# Mutating a minibinder against a bacterial PKD domain

The surface this binder covered was an exposed strand near the C-terminus of a PKD domain-containing protein from Microbacteriaceae, together with a neighboring patch of aromatic and aliphatic side chains. The binder, 70 residues long, paired its first strand with the target's and laid its second helix over the patch. All structures and binding effects here were computed, not measured.

Target: MTIEEVASFFVERPRQSMEPDGWAIVGLDANFIAAASRHTRSATLLGAPAEVRFSPLRYDWSYGDGVTRQAHGPGATWATLQLSEFSPTSTSHAYGSPGTFTVALTVRYSAEYRYAGGPWQPVPGELSAPANDLVVSVLSAQTVLVDQHCGTNPAGPGC

Starting binder: MKKYRFIVSANPIDEEKVDKLIDDGEKIFVDEEDITVYIDRESDKESPTEITEEEKELAKEAFKKLKELQ

Structure prediction before any mutation:
């Protein structure tokens, strides 16, 4: 079987999520996480079951600001990774400007084929499937020193 | 201890908007195009840049209000 023939079995659509949900702060990482799994599709061909098994290989993120990432794993939550919020992860991204960005994920799959319950055989090539888009609102953040008295520093913050 | 103002904004920081929030006794500004939040805190650190839990909760509240406008 060719990769074009196995494409007709349709890869299960992958999903993505993020934390914090729907927002980020400039200069701090937002954590993007994929949900994609090995799965099998079947059909009847010439009176016997034809089965295709799709396996995730690679995760291609576009973060909407011109930065992309090729990851070999789906990522995980900060809690699962035992990291504090806003920590870098293998699938996280820190934005350099405030704004609204669309984050796209494409998952690349390998395929295996078997017919009538025979052994799994590899199919040369890859298939891709897009996940749901995420819309991220990115805020700027700054910490400024507030001087104590406007009488002594009239140009200070809060004066 | 030094006093710091932590400011989070969807747009470049607008000091007049922050001043108005302070004058009105409010912490959060939200409209269709902007979110601005401030909180004052004290720190012994020379340049505190880490987000506190209070600041995270204020930002989450502001985003909730923004989503309600849309």
């Amino acid at each position: 079987m060719t990769i074009e023939e196995v494409a007709s079995f349709f890869v299960e659509r992958p999903r993505q999520s993020m934390e914090p949900d729907g927002w980020a702060i400039v200069g701090l990482d937002a954590n993007f996480i994929a949900a994609a799994s090995r799965h099998t599709r079947s059909a009847t061909l010439l009176g016997a079951p034809a089965e295709v098994r799709f396996s995730p290989l690679r995760y291609d993120w576009s973060y909407g600001d011109g930065v992309t990432r090729q990851a070999h794993g789906p990522g995980a939550t900060w809690a699962t990774l035992q990291l504090s919020e806003f920590s870098p992860t293998s699938t996280s991204h820190a934005y350099g400007s405030p704004g609204t960005f669309t984050v796209a994920l494409t998952v690349r799959y390998s395929a295996e084929y078997r017919y009538a319950g025979g052994p799994w055989q590899p199919v040369p090539g890859e298939l891709s499937a897009p996940a749901n888009d995420l819309v991220v609102s990115v805020l700027s953040a700054q910490t400024v020193l507030v001087d104590q008295h406007c009488g002594t520093n009239p140009a200070g913050p809060g004066c | 201890m030094k006093k710091y103002r932590f400011i989070v904004s969807a747009n470049p920081i607008d000091e007049e908007k922050v001043d108005k929030l302070i004058d009105d006794g409010e912490k959060i500004f939200v409209d269709e195009e902007d979110i601005t939040v401030y909180i004052d805190r004290e720190s012994d650190k020379e340049s505190p840049t880490e987000i506190t839990e209070e600041e995270k909760e204020l930002a989450k509240e502001a985003f909730k209000k923004l989503k309600e406008l849309q």

Each variant was made from the running best, initially the starting binder, and compared with it.

## F6P

Binder F6, in the pairing strand, rested against target A141. With F6P, the variant was predicted to be a far poorer binder than the running best. It had no reliable placement on the target. Proline lacks an amide hydrogen and restricts the backbone, so it probably distorted the strand as well as removing the aromatic contact.

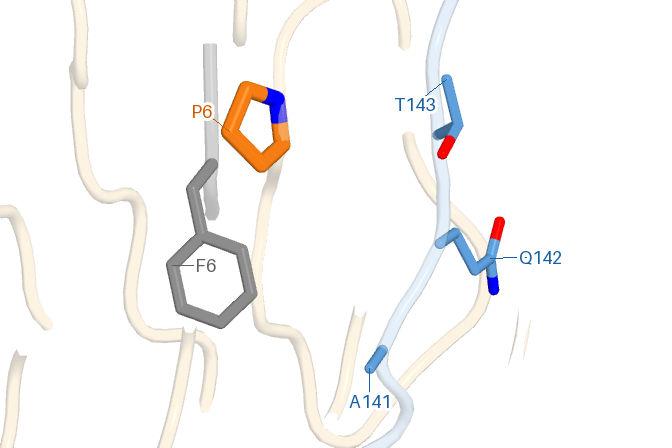
F6P near target A141, Q142 and T143, with the old side chain gray, the new one orange and target residues blue. The close-ups each come from a single predicted structure, whose polar contacts are dashed; the description keeps to bonds found in a majority of the models.

## A10F

Binder A10, in the loop after that strand, only grazed target P98, G99 and V138 through S140. Relative to the running best, A10F made the predicted interaction neither stronger nor weaker. The ring reached target S137 and L139, but binder P48 lost its backbone hydrogen bond to target T143. Gain and loss may have canceled, and the mutation was not kept.

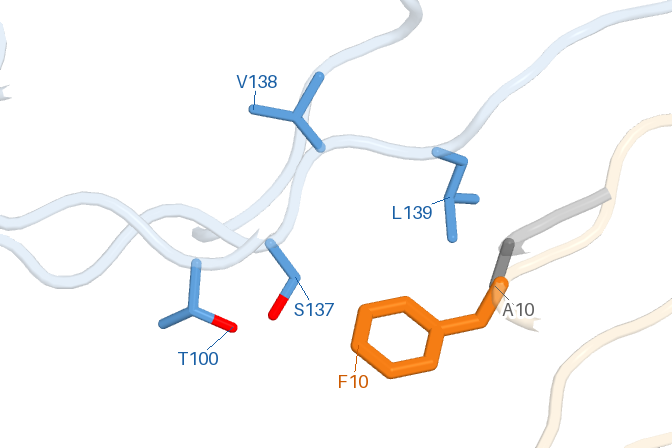
A10F beside target T100, S137, V138 and L139.

## I13N

Binder I13, in the same loop, lay against target Q142. The computed verdict on I13N was that binding worsened. The complex became uncertain, perhaps because asparagine offered too little nonpolar surface to cover the glutamine's methylene groups.

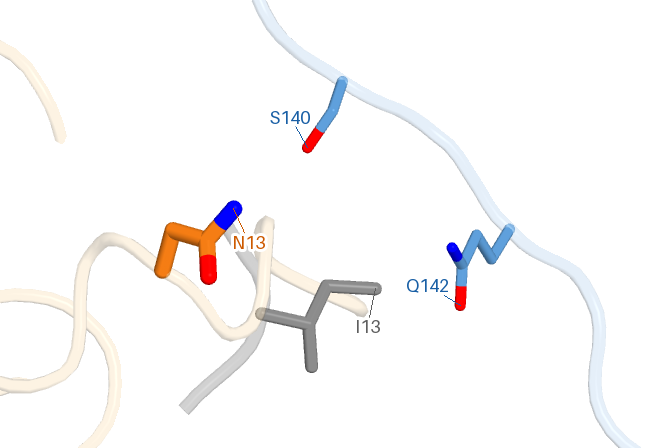
I13N, overlaid on the earlier pose, near target S140 and Q142.

## R5K

Binder R5 hydrogen-bonded to target V144, backbone to backbone, and leaned on V146. For this binder, R5K was predicted to hinder binding. No dependable arrangement emerged. Since lysine keeps the charge, arginine's reach or flat guanidinium group may have mattered.

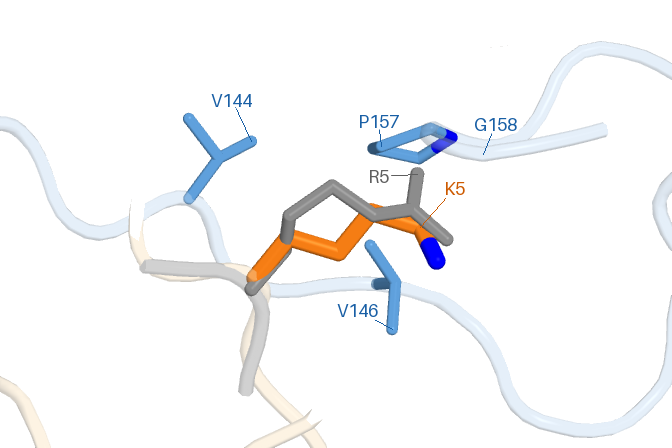
R5K near target V144, V146, P157 and G158.

## E15L and K56V

Binder E15, in the first helix, had no lasting target contact, while K56, in the second, lay against target E85 and F86 and formed a salt bridge with E85. Compared with the running best, the variant carrying both mutations showed a gain in predicted affinity, and it took over that role.

L15 now met target Q142, and V56 kept the F86 contact without the salt bridge. Binder I7 also reached target V144, and I13 spread onto S140 and A141. Added nonpolar contact plausibly outweighed the lost charge pair, though neither mutation was tested alone.

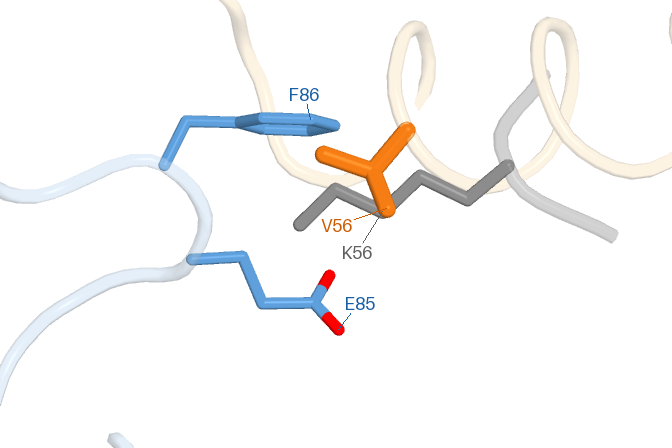
K56V beside target E85 and F86.

## P12V and V56N

Binder P12, in the loop, sat against target P98, and V56 against target F86. Following P12V and V56N, the target was expected to be bound far worse than by the running best. The binder's position was unresolved. Losing proline may have loosened the loop, and asparagine is a poor partner for a phenyl ring, but these effects could not be separated.

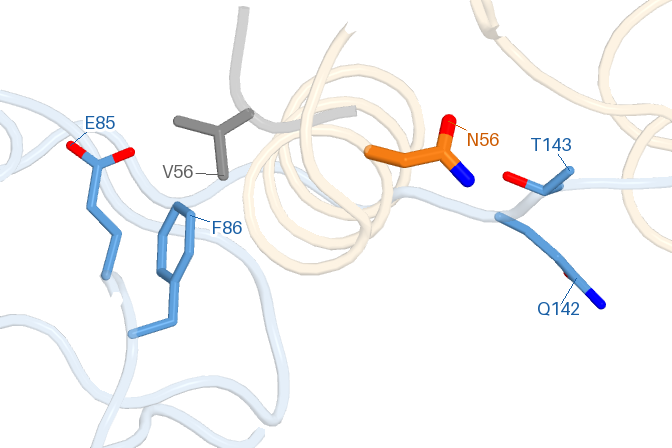
V56N, overlaid on the earlier pose, with target E85, F86, Q142 and T143.

## D34T

Binder D34, in the third strand, made no persistent contact with the target. The D34T variant was predicted to be a much poorer binder than the running best. No credible complex was obtained. The contacts did not explain this, although an effect on the binder's own fold was possible.

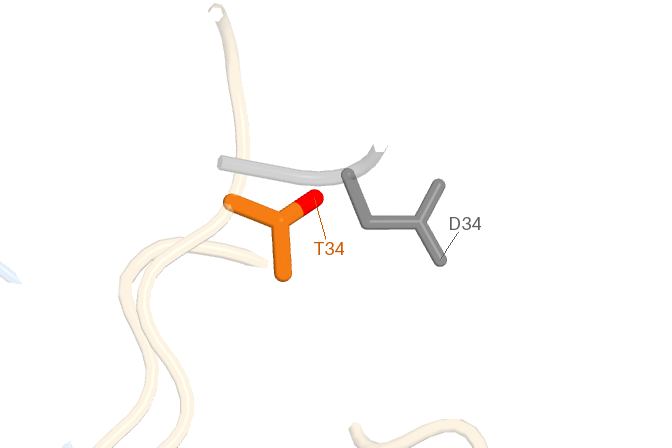
D34T, overlaid on the earlier pose, with no target residue close enough to draw.

## Y4Q and R5N

Binder Y4 lay across target T143 and L145, and R5 paired with the backbone of target V144. Relative to the running best, Y4Q with R5N made the modelled interaction far weaker. The docking was uncertain. Glutamine gave up the aromatic surface, and asparagine is short and favors strands poorly, so either could have undermined the pairing.

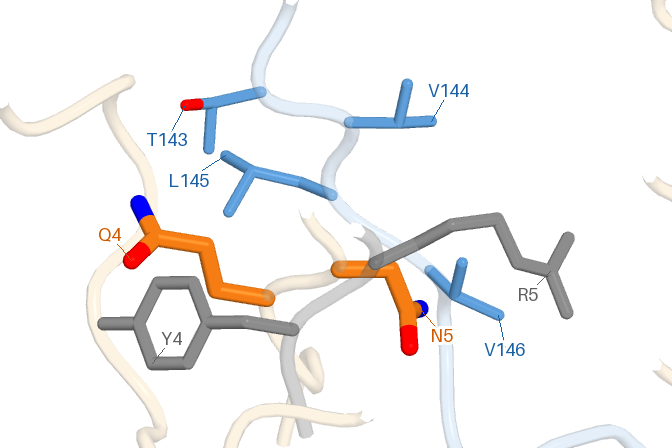
Y4Q and R5N opposite target T143, V144, L145 and V146.

## I13Y

Binder I13 by now touched target S140, A141 and Q142. For I13Y, the computed verdict was sharply worsened binding. The variant found no convincing seat on the target. Taken with the asparagine result, this suggested a site suited to a compact aliphatic group, with tyrosine perhaps too bulky.

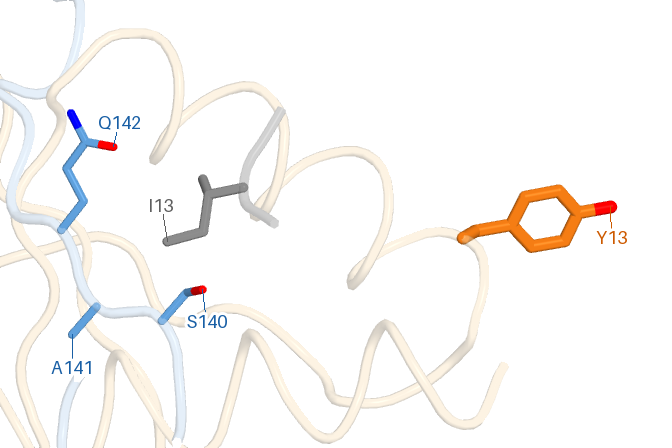
I13Y, overlaid on the earlier pose, against target S140, A141 and Q142.

## K3L and N11S

Binder K3 met target V146 through both backbone hydrogen bonding and packing, and the backbone of N11 hydrogen-bonded to target S140. Together, K3L and N11S were predicted to hinder binding. The interface could not be modelled with confidence. Both residues could in principle have kept those backbone bonds, so altered packing or loop shape was a possible cause.

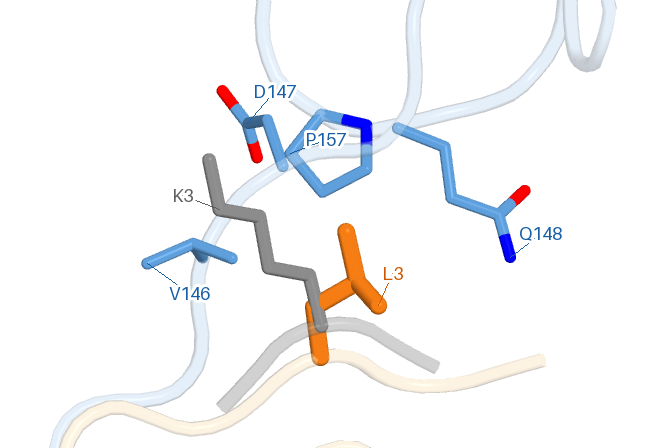
K3L near target V146, D147, Q148 and P157.

## I7E

Binder I7 paired with the backbone of target Q142, and its side chain touched V144. Compared with the running best, the binder carrying I7E showed a large loss of predicted affinity. Its placement was unreliable. A carboxylate is costly to shield from water and probably suited this spot beside a valine badly.

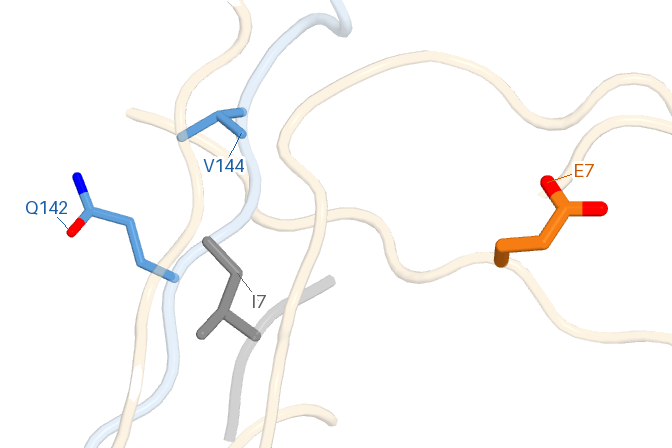
I7E, overlaid on the earlier pose, near target Q142 and V144.

## I7V

The same isoleucine, facing target Q142 and V144, was next shortened by one carbon. Following I7V, the target was expected to be bound worse than by the running best. The backbone pairing with Q142 survived, but the V144 contact disappeared, as did binder N11's bond to target S140 and L15's contact with Q142. Isoleucine's extra bulk may have helped seat this whole region.

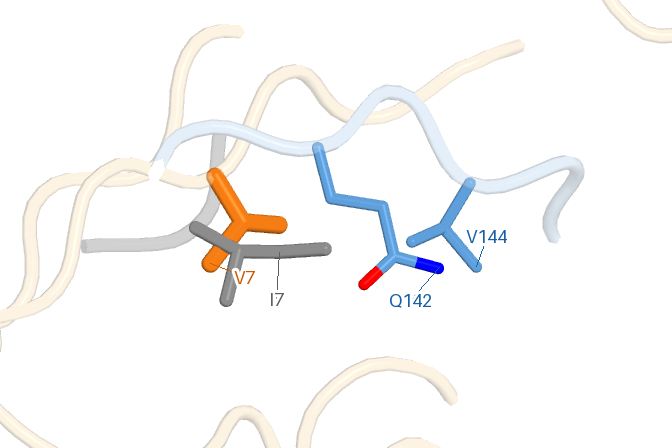
I7V near target Q142 and V144.

## R41F

Binder R41, in the third strand, only brushed target T143. The R41F variant was predicted to be a far better binder than the running best, and replaced it.

F41 settled against T143, plausibly because a rigid ring covers threonine's methyl group better than a flexible, charged chain does. Binder R5 gained contact with target V146, and V56 with W23. Meanwhile binder I7 left target V144, and F63 and L66 left L139, so those contacts were apparently dispensable in this setting.

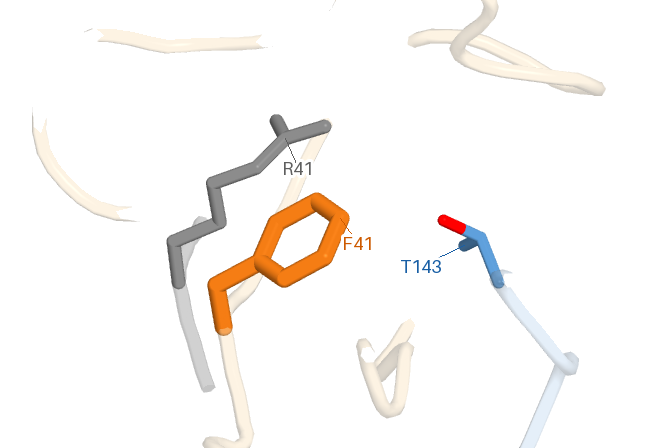
R41F beside target T143.

## M1F

Binder M1, at the N-terminus, had no consistent contact with the target. Relative to the running best, M1F made the predicted interaction weaker. F1 made no stable contact either. Binder I7 regained target V144, and P48 and E55 engaged T143, but V56 lost target W23, and F63 lost G22 and S137. The helix's looser hold may have been the cost, though why this mutation caused it was unclear.

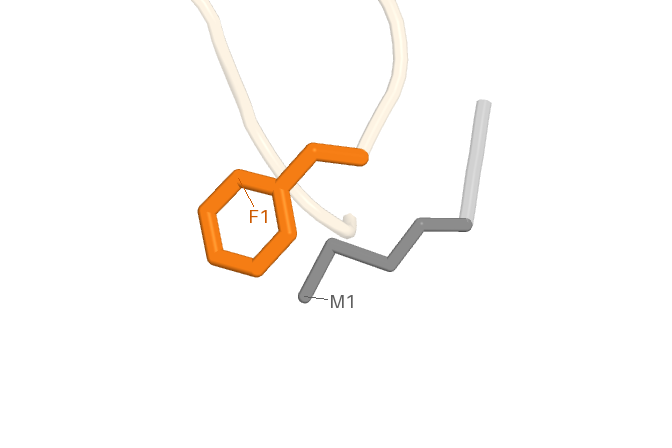
M1F, with the old binder overlaid on the new pose and no target residue close enough to draw.

## V8Q

Binder V8, in the pairing strand, nestled against target L139. The computed verdict on V8Q was that binding worsened greatly. No trustworthy binding mode remained. A polar amide probably could not replace a branched, strand-favoring hydrocarbon next to leucine.

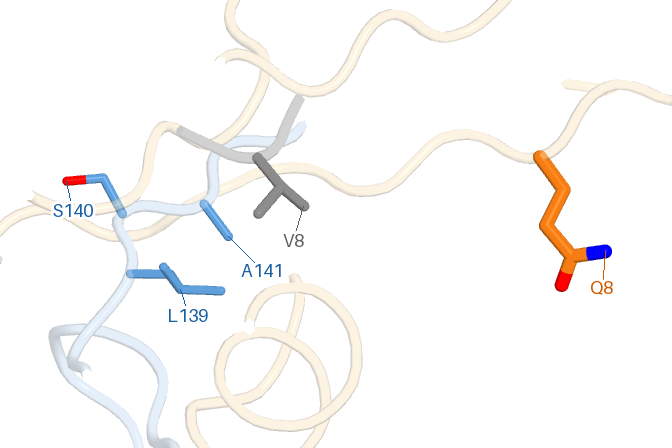
V8Q, overlaid on the earlier pose, near target L139, S140 and A141.

## I7D and E42Q

Binder I7 still paired with the backbone of target Q142, while E42, in the third strand, had no regular target contact. For this binder, I7D with E42Q was predicted to hinder binding severely. The complex was poorly defined. Aspartate, charged and unfavorable in strands, was the likelier cause given I7E, but E42Q may have contributed.

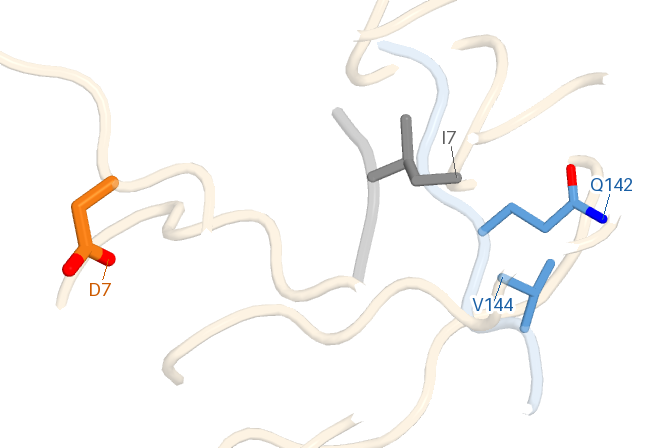
I7D, overlaid on the earlier pose, near target Q142 and V144.

## E55Y

Binder E55, in the second helix, made only glancing contact with target T143. Compared with the running best, the E55Y variant showed a loss of predicted affinity.

The tyrosine reached target I25, L28 and F86, but the binder shifted. Its I7 and P48 gained contacts along the target strand, while I51 lost target F86, V56 lost W23, and F63 lost G22. Accommodating the ring seemed to disturb more useful packing than it added.

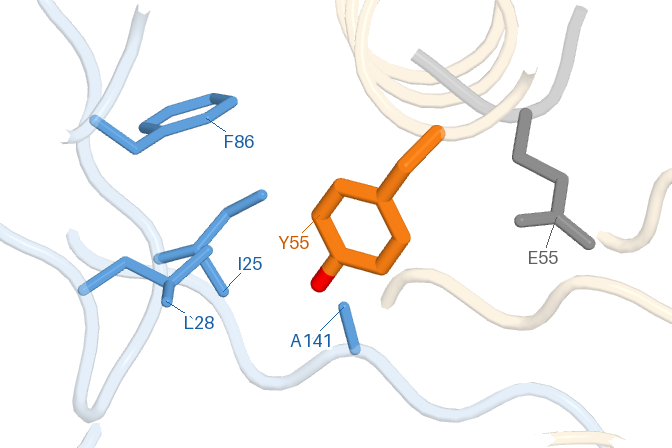
E55Y among target I25, L28, F86 and A141, with the old binder overlaid on the new pose.

## K2R and K60A

Binder K2, in the pairing strand, lay along target L145, and K60, in the second helix, along target W23. Following K2R and K60A, the target was expected to be bound far worse than by the running best.

R2 kept the L145 contact, whereas A60 lost W23 and merely skimmed target E85 and F86. Binder I7 regained target V144 and E55 hydrogen-bonded to T143, but I51, V56 and F63 again lost target F86, W23 and G22, respectively. Removing lysine's long chain from the tryptophan was a plausible cause, although K60A was not tested alone.

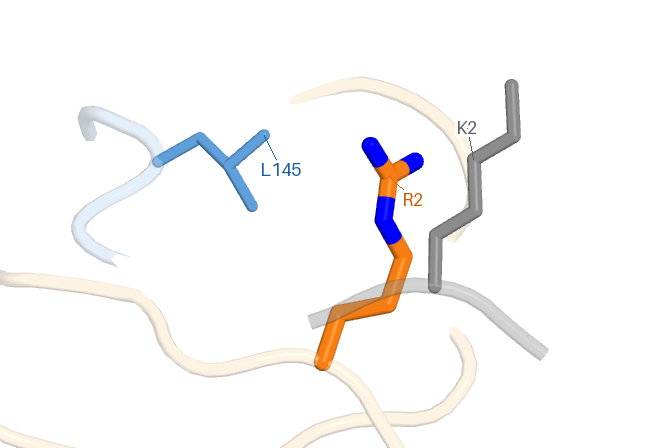
K2R beside target L145, with the old binder overlaid on the new pose.

## The final design

The overall best carried E15L, R41F and K56V. It was predicted to bind far better than the starting binder, with a confidently modelled interface.

Final binder: MKKYRFIVSANPIDLEKVDKLIDDGEKIFVDEEDITVYIDFESDKESPTEITEEEVELAKEAFKKLKELQ

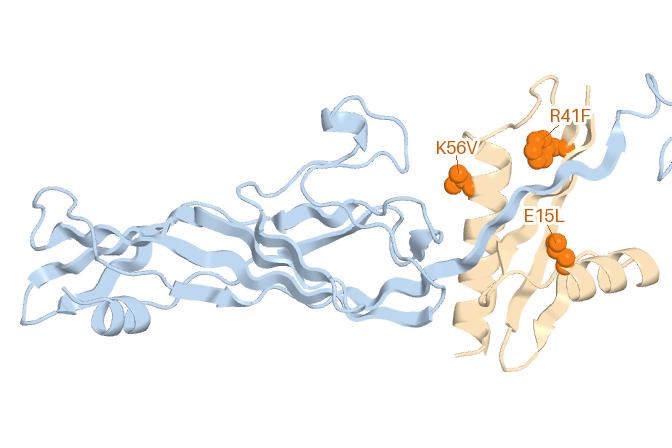
The final complex, with the target pale blue, the binder pale orange and the side chains that differ from the start as orange spheres.

## What this target wants from a binder

The predictions favored an intact strand pairing, with the backbones of binder K3, R5, I7 and S9 bonded to target V146, V144, Q142 and S140. Along that strand, they preferred arginine to lysine at binder position 5, isoleucine at 7 and nonpolar valine at 8, with aromatic Y4 and F6 retained. Beyond it, they favored compact, aliphatic I13 over target S140 through Q142, and phenylalanine at binder position 41 against target T143.

On the second helix, the favored arrangement kept binder V56, A59, K60 and F63 around target W23, with I51 and V56 against F86. The salt bridge to target E85 appeared expendable, though V56 gained its advantage only in company with L15.

The predictions disfavored proline in the pairing strand, acids at binder position 7, polar replacements at 8 and 13, and added bulk at 13 or 55. They also discouraged trading the helix's hold on target W23 for new contacts elsewhere, or assuming that residues without target contacts, such as binder M1 and D34, could be changed freely.